Biochemist: The target is a YtkA-like domain-containing protein from Gemmataceae.

Target sequence: MSRVLWSILSIAAIALTGCGSGPKLHPLSGKVLFNDAPVAPKDGEIAFVEFTADKGAGNTSAHLPRGTIGPDGTYTVSTNNQPGIEAGAWTVRVVYNKPDEAGLKKSAYAPPLSLIAAKYSDFGASGFKVTAGPDAPKAPDFKVSSK

Starting minibinder: MIEELKKIIAKQFKTKAERRALQFELFERMQQLIKKGKEEGMTPEEEEEFKLILMILEIIHELNQ

The two are predicted to dock like this:
């Protein structure tokens, strides 16, 4: 089995059976609202928040922490499958999509359908930021819509 | 289509929900490769990765039928 196959499977498994010592991690949780109600993902839907370092504010992390959004709209952040997130400033994106069942009847390659506007899933366009650390265990609510 | 790869995917992603999550990640990576290919061209390694993504998407589609 080629190294390319292992790389794909690692990416798809959220790529984080991380090995080595991790940085100091602090708890972070929050809630996502869709059209002013908590996101409540149905079976088959994908819903999570993801974080990338705000390098302009001095965060040098190379990790992409993520929190799966549960049925009450809340998430808890993990980094490399360890609870928590490094201290510092983070830019955030929200993913909320469903399978394109009609498209999948015609093609294995029909992409998922986003339930929210594309800007919220783009780190550069979402407008969401958070500062993590020992004194900030709760993120502000992230409000998304289909616009 | 490689039967060994199908067996691995079926064992590691046992539920339809898990396979949908894999599908989402593959689509995200595929879009990155397409964008890179349009702007700079794909390397041979990126072309192999793209072909493997398509193969795995076909396998997921078959398993979810």

Structural biologist: The structures and binding outcomes here are all computed predictions, not measurements.

Biochemist: What happens with leucine in place of the binder's Glu25?

Structural biologist: Glu25, on helix 2, forms a salt bridge with target Arg66. The design is predicted to bind far worse than the start, which remains the running best. Leucine only grazes target Ala15 and Arg66, and the likely cost is that it offers the arginine no opposite charge.

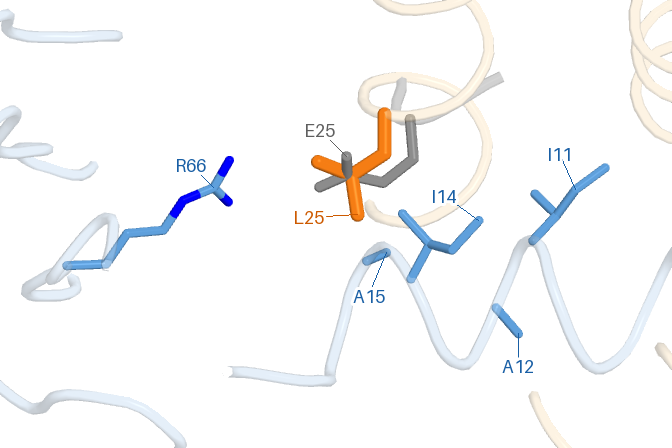
Leucine (orange) in place of binder Glu25 (gray), with target residues including Ala15 and Arg66 in blue. These views use one predicted model apiece and draw its polar contacts as dashes; the text counts only contacts that most of the models share.

Biochemist: What about isoleucine in place of both Leu54 and Leu57?

Structural biologist: Both leucines sit on binder helix 3, against target Tyr109. These mutations are expected to reduce affinity and are dropped. The isoleucines still meet Tyr109, and Ile57 adds target Ala108, but the binder shifts. Branching nearer the backbone may suit this helix less well, though neither position can be blamed alone.

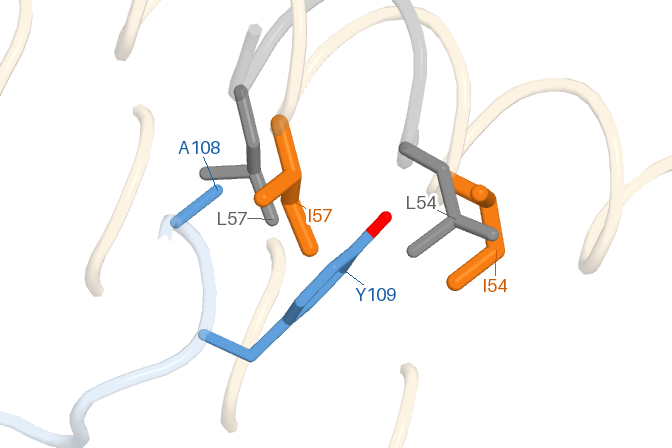
Isoleucines in place of binder Leu54 and Leu57, with target Ala108 and Tyr109.

Biochemist: And isoleucine in place of Phe13, with valine in place of Ile53?

Structural biologist: Phe13, in a binder loop, brushes target Ala12, while Ile53 on helix 3 rests against target Ile8. Predicted binding is about the same, so the start stays. Ile13 and Val53 only skim target Ile11 and Val4, respectively. The binder moves, bringing its Leu26 onto target Val4 and its Arg29 onto target Ser2 and Val4, which may compensate.

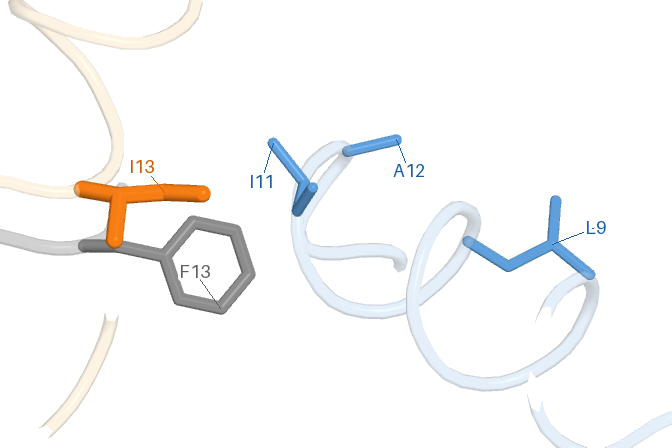
Isoleucine in place of binder Phe13, with target Leu9, Ile11 and Ala12.

Biochemist: How does tyrosine in place of Arg20 fare, with glutamine in place of Lys51?

Structural biologist: Arg20, on helix 2, lies against target Pro99 and forms a salt bridge with target Glu101; Lys51 has no lasting target contact. This design is predicted to bind better and becomes the running best. Tyr20 keeps the proline contact without the bridge, and Gln51 stays off the target. An aromatic ring may suit the proline's nonpolar face, but the two mutations share the credit.

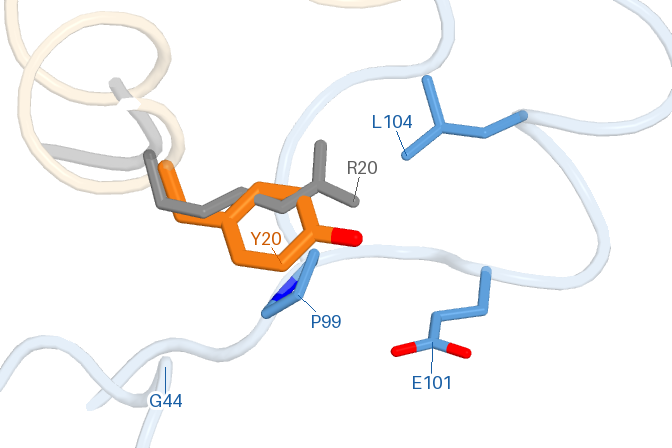
Tyrosine in place of binder Arg20, with target Pro99, Glu101 and Leu104.

Biochemist: What of histidine in place of Phe13 and valine in place of Leu52?

Structural biologist: Phe13 now has no consistent partner, and Leu52 on helix 3 touches target Val4, Leu5 and Ile8. Expected affinity hardly changes, and neither mutation is kept. His13 finds no partner either, while the shorter Val52 loses target Leu5, suggesting that contact matters little.

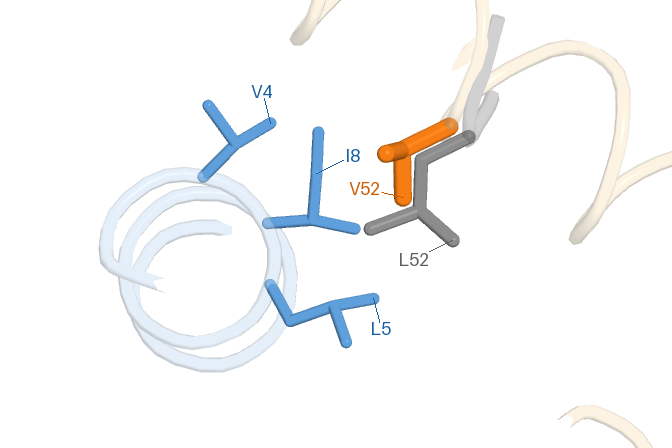
Valine in place of binder Leu52, with target Val4, Leu5 and Ile8.

Biochemist: What does histidine in place of Gln23 do?

Structural biologist: Gln23, on helix 2, makes only glancing contact with target Pro99, Leu104, Ala110 and Pro112. The mutation is expected to enhance affinity and joins the running best. His23 hydrogen-bonds to the backbone of target Ala110. Binder Tyr20 also gains packing against target Ile46 and hydrogen bonds to target Asn97 and the Lys98 backbone. These gains apparently outweigh the contacts lost between binder Phe27 and target Ala110, and between binder His61 and target Leu104.

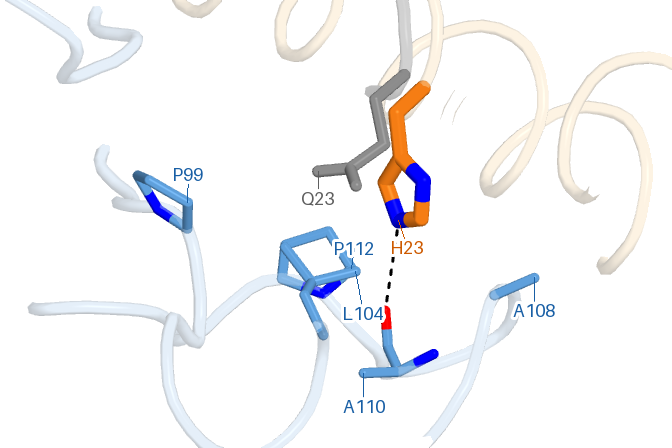
Histidine in place of binder Gln23, with target Leu104, Ala110 and Pro112.

Biochemist: And methionine in place of Glu28?

Structural biologist: Glu28, on helix 2, makes a salt bridge with target Arg93. The design is predicted to bind worse and is set aside. Methionine reaches target Pro112, while binder Tyr20 trades its hydrogen bonds and target Ile46 for packing against target Glu101 and Leu104. The added packing probably cannot repay the lost polar interactions.

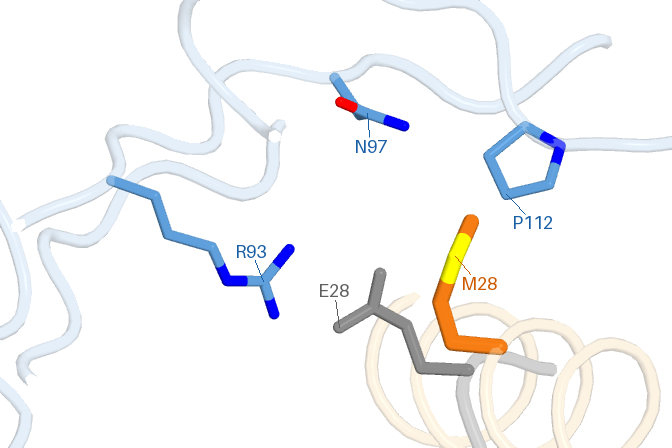
Methionine in place of binder Glu28, with target Arg93, Asn97 and Pro112.

Biochemist: How about arginine in place of Leu57?

Structural biologist: Leu57 leans on target Tyr109. This mutation is expected to reduce affinity sharply, so leucine stays. Arginine still touches the ring, but binder Tyr20 loses both hydrogen bonds, and binder His23 moves its bond from the backbone of target Ala110 to that of Ala108. Despite some new contacts along helix 3, a charge here may unsettle the fit around this target loop.

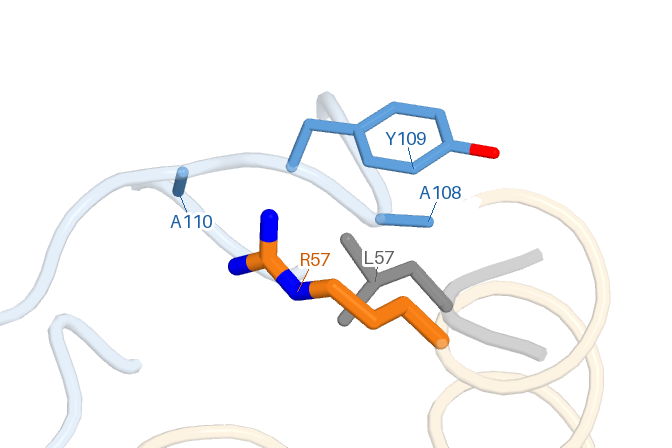
Arginine in place of binder Leu57, with target Ala108, Tyr109 and Ala110.

Biochemist: What comes of tryptophan in place of Phe27, with methionine in place of Leu57?

Structural biologist: Phe27, on helix 2, covers target Pro111 and Pro112, and Leu57 meets target Tyr109. The design is predicted to bind better, and both mutations enter the running best. The new residues keep the same partners. Binder His23 gains packing against target Leu104 and Tyr109, and binder Met30 against Tyr109, while binder Leu52 leaves target Val4. A broader ring and a flexible nonpolar chain may cradle the loop more closely, though their effects cannot be separated.

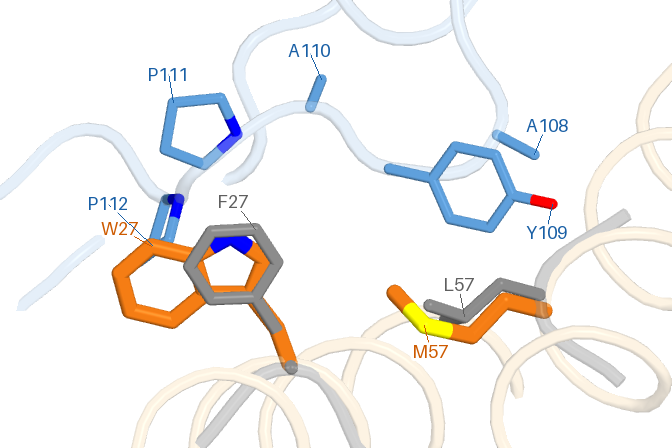
Tryptophan in place of binder Phe27 and methionine in place of Leu57, with target Tyr109, Pro111 and Pro112.

Biochemist: And aspartate in place of Glu28, with leucine in place of Glu58?

Structural biologist: Glu28 pairs with target Arg93; Glu58, on helix 3, touches target Ala108 and Tyr109 and hydrogen-bonds to the latter. Predicted affinity is roughly level, so the running best stands. Asp28 preserves the salt bridge, though near the like charge of target Glu50. Leu58 keeps the packing, and a new bond from the backbone of binder Leu54 to Tyr109 may replace the one lost.

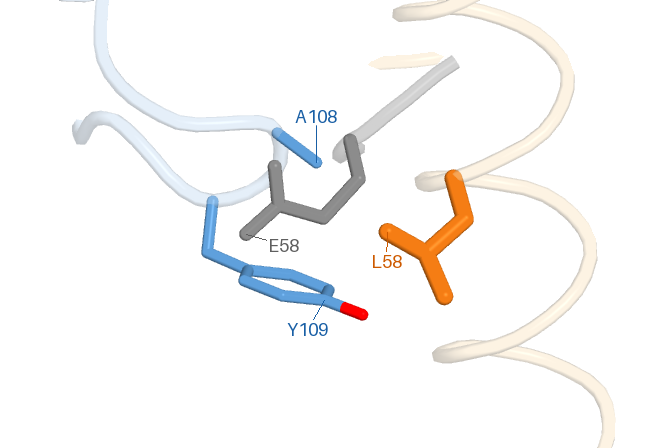
Leucine in place of binder Glu58, with target Ala108 and Tyr109.

Biochemist: What about asparagine in place of Tyr20 and leucine in place of Met57?

Structural biologist: Tyr20 nestles among target Ile46, Lys98, Pro99 and Leu104, bonding to Asn97 and the Lys98 backbone. Met57 touches target Tyr109. The design is predicted to bind much worse and is discarded. Asn20 retains only Pro99, Leu57 still meets Tyr109, and the binder shifts, its His23 and Met30 losing their recently gained packing. Asparagine is probably too short to do the tyrosine's work, although the return to leucine may contribute.

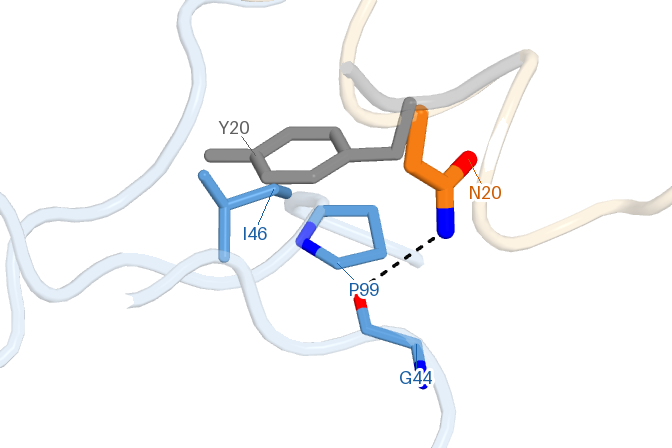
Asparagine in place of binder Tyr20, with target Gly44, Ile46 and Pro99, the old binder overlaid on the new pose.

Biochemist: And leucine in place of Tyr20, with tyrosine in place of Glu58?

Structural biologist: Tyr20 has that same network, and Glu58 holds target Ala108 and Tyr109. The pair is expected to reduce affinity greatly, so neither is kept. Leu20 reaches only target Pro99, and Tyr58 scarcely meets the glutamate's partners. Losing the ring and hydroxyl at position 20 is a plausible cause, but both replacements there come with a second mutation.

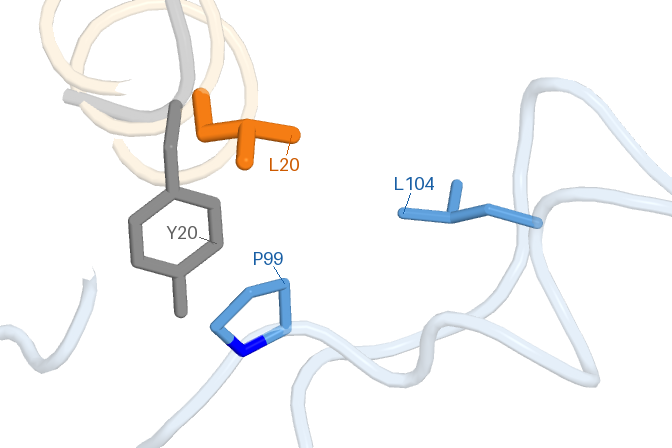
Leucine in place of binder Tyr20, with target Pro99 and Leu104, the old binder overlaid on the new pose.

Biochemist: What does glycine in place of Glu28 do?

Structural biologist: Glu28 supplies the bridge to target Arg93. With glycine, the design is predicted to bind worse, and glutamate stays. Gly28 has no stable target contact; binder Trp27 gains a bond to the backbone of target Tyr109, while binder His61 loses one to that of Lys105. The missing charge is the likely cause, and glycine also tends to destabilize helices.

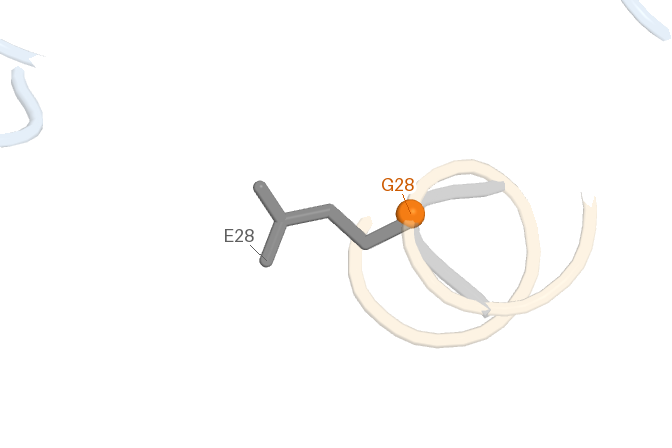
Glycine in place of binder Glu28, the old binder overlaid on the new pose.

Biochemist: How about glutamine in place of Glu25, with leucine in place of His61?

Structural biologist: Glu25 pairs with target Arg66. His61, on helix 3, hydrogen-bonds to the backbone of target Leu104 and Lys105 and touches Ala108. These mutations are expected to reduce affinity and are left behind. Neutral Gln25 loses the bridge, and Leu61 merely rests against Leu104 and Ala108. The binder repositions, and its Tyr20 loses both hydrogen bonds. Lost polar contacts at either mutated site could be responsible.

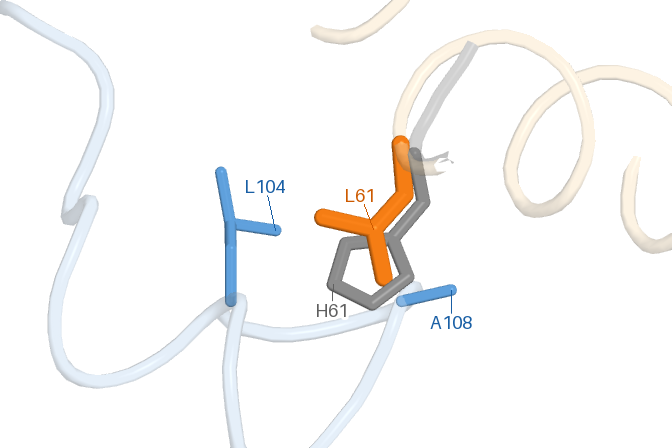
Leucine in place of binder His61, with target Leu104 and Ala108, the old binder overlaid on the new pose.

Biochemist: What does methionine in place of Glu28 do in this running best?

Structural biologist: Glu28 still pairs with target Arg93. This time the design is predicted to bind far worse, and it is dropped. Met28 settles against target Phe48, the binder moves, and its Tyr20 loses target Ile46 and both hydrogen bonds. The salt bridge may help hold helix 2 in position.

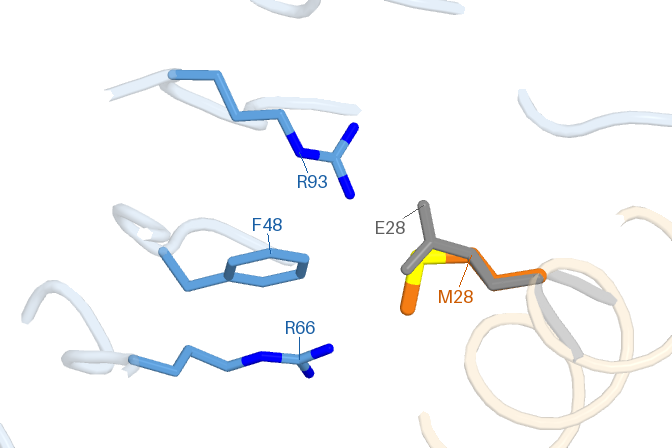
Methionine in place of binder Glu28, with target Phe48, Arg66 and Arg93, the old binder overlaid on the new pose.

Biochemist: And leucine in place of His61 on its own?

Structural biologist: His61 bonds to the target backbone at Leu104 and Lys105. The mutation is expected to reduce affinity, so histidine stays. Leucine contacts target Leu104 and Ala108, but its side chain cannot hydrogen-bond. Again the binder shifts and its Tyr20 loses its bonds, now with Glu25 intact, suggesting that His61 helps anchor the pose.

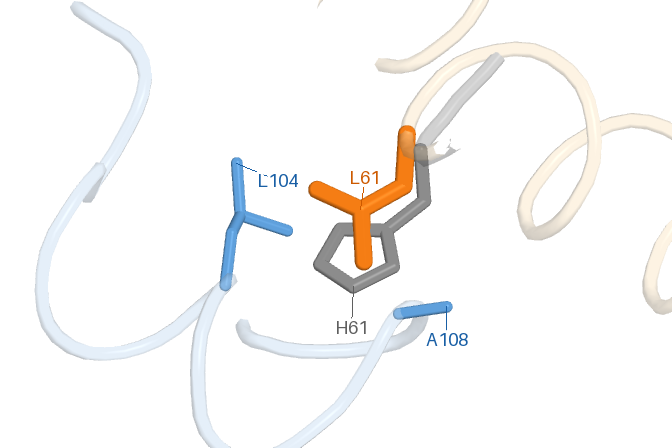
Leucine in place of binder His61, beside target Leu104 and Ala108, with the old binder superimposed on the new pose.

Biochemist: What about alanine in place of Glu18?

Structural biologist: Glu18, on helix 2, makes no persistent target contact. Predicted binding is essentially unchanged, and the mutation is not kept. Alanine makes none either, which probably explains the indifference.

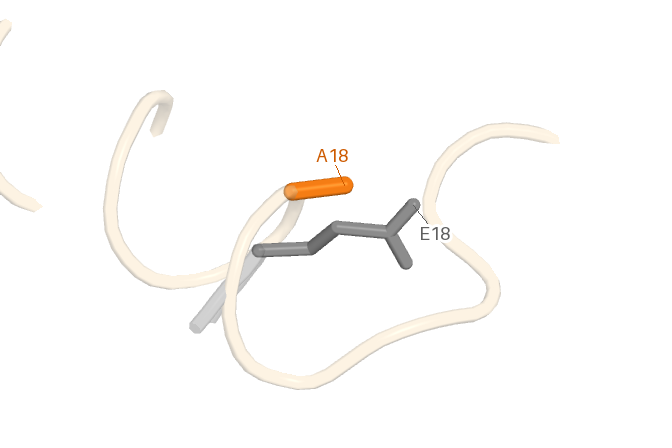
Alanine in place of binder Glu18.

Biochemist: Which design is best overall?

Structural biologist: The one carrying Tyr20, His23, Trp27, Gln51 and Met57. It is predicted to bind far better than the start, with a confidently modeled interface.

Its sequence: MIEELKKIIAKQFKTKAERYALHFELWERMQQLIKKGKEEGMTPEEEEEFQLILMIMEIIHELNQ

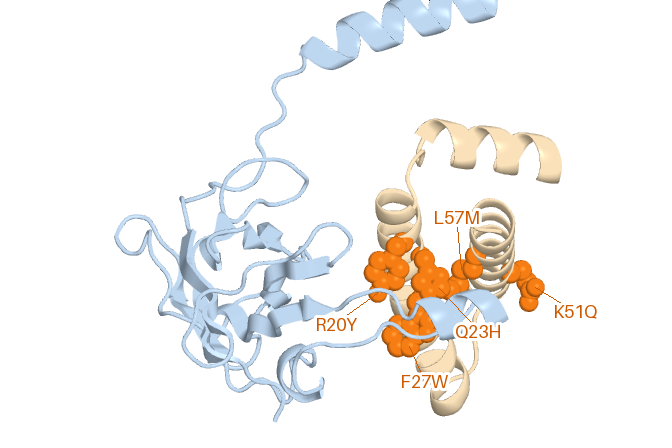
The whole final complex, with the target pale blue, the binder pale orange and side chains that differ from the start as orange spheres.

Biochemist: What does this target want from a binder?

Structural biologist: The predictions favor acidic side chains at binder positions 25 and 28, facing target Arg66 and Arg93, with aromatic residues alongside them on helix 2. Binder Tyr20 combines packing around target Pro99 with hydrogen bonds to Asn97 and the Lys98 backbone, and binder His23 bonds to the backbone of target Ala110. Binder Trp27 covers target Pro111 and Pro112. Binder Phe24, never varied, sits on a largely nonpolar patch that includes target Ile46, Phe48 and Val95.

Around target Tyr109, they favor the binder's nonpolar Met30, Leu54 and Met57, with Glu58 adding a hydrogen bond that appears replaceable. Binder position 61 seems to need a side chain that can bond to the target backbone, as histidine does.

They disfavor removing either salt bridge, putting arginine at 57 or leucine at 61, and using isoleucine at both 54 and 57. Smaller residues at 20 also look unfavorable, although that evidence comes from paired mutations.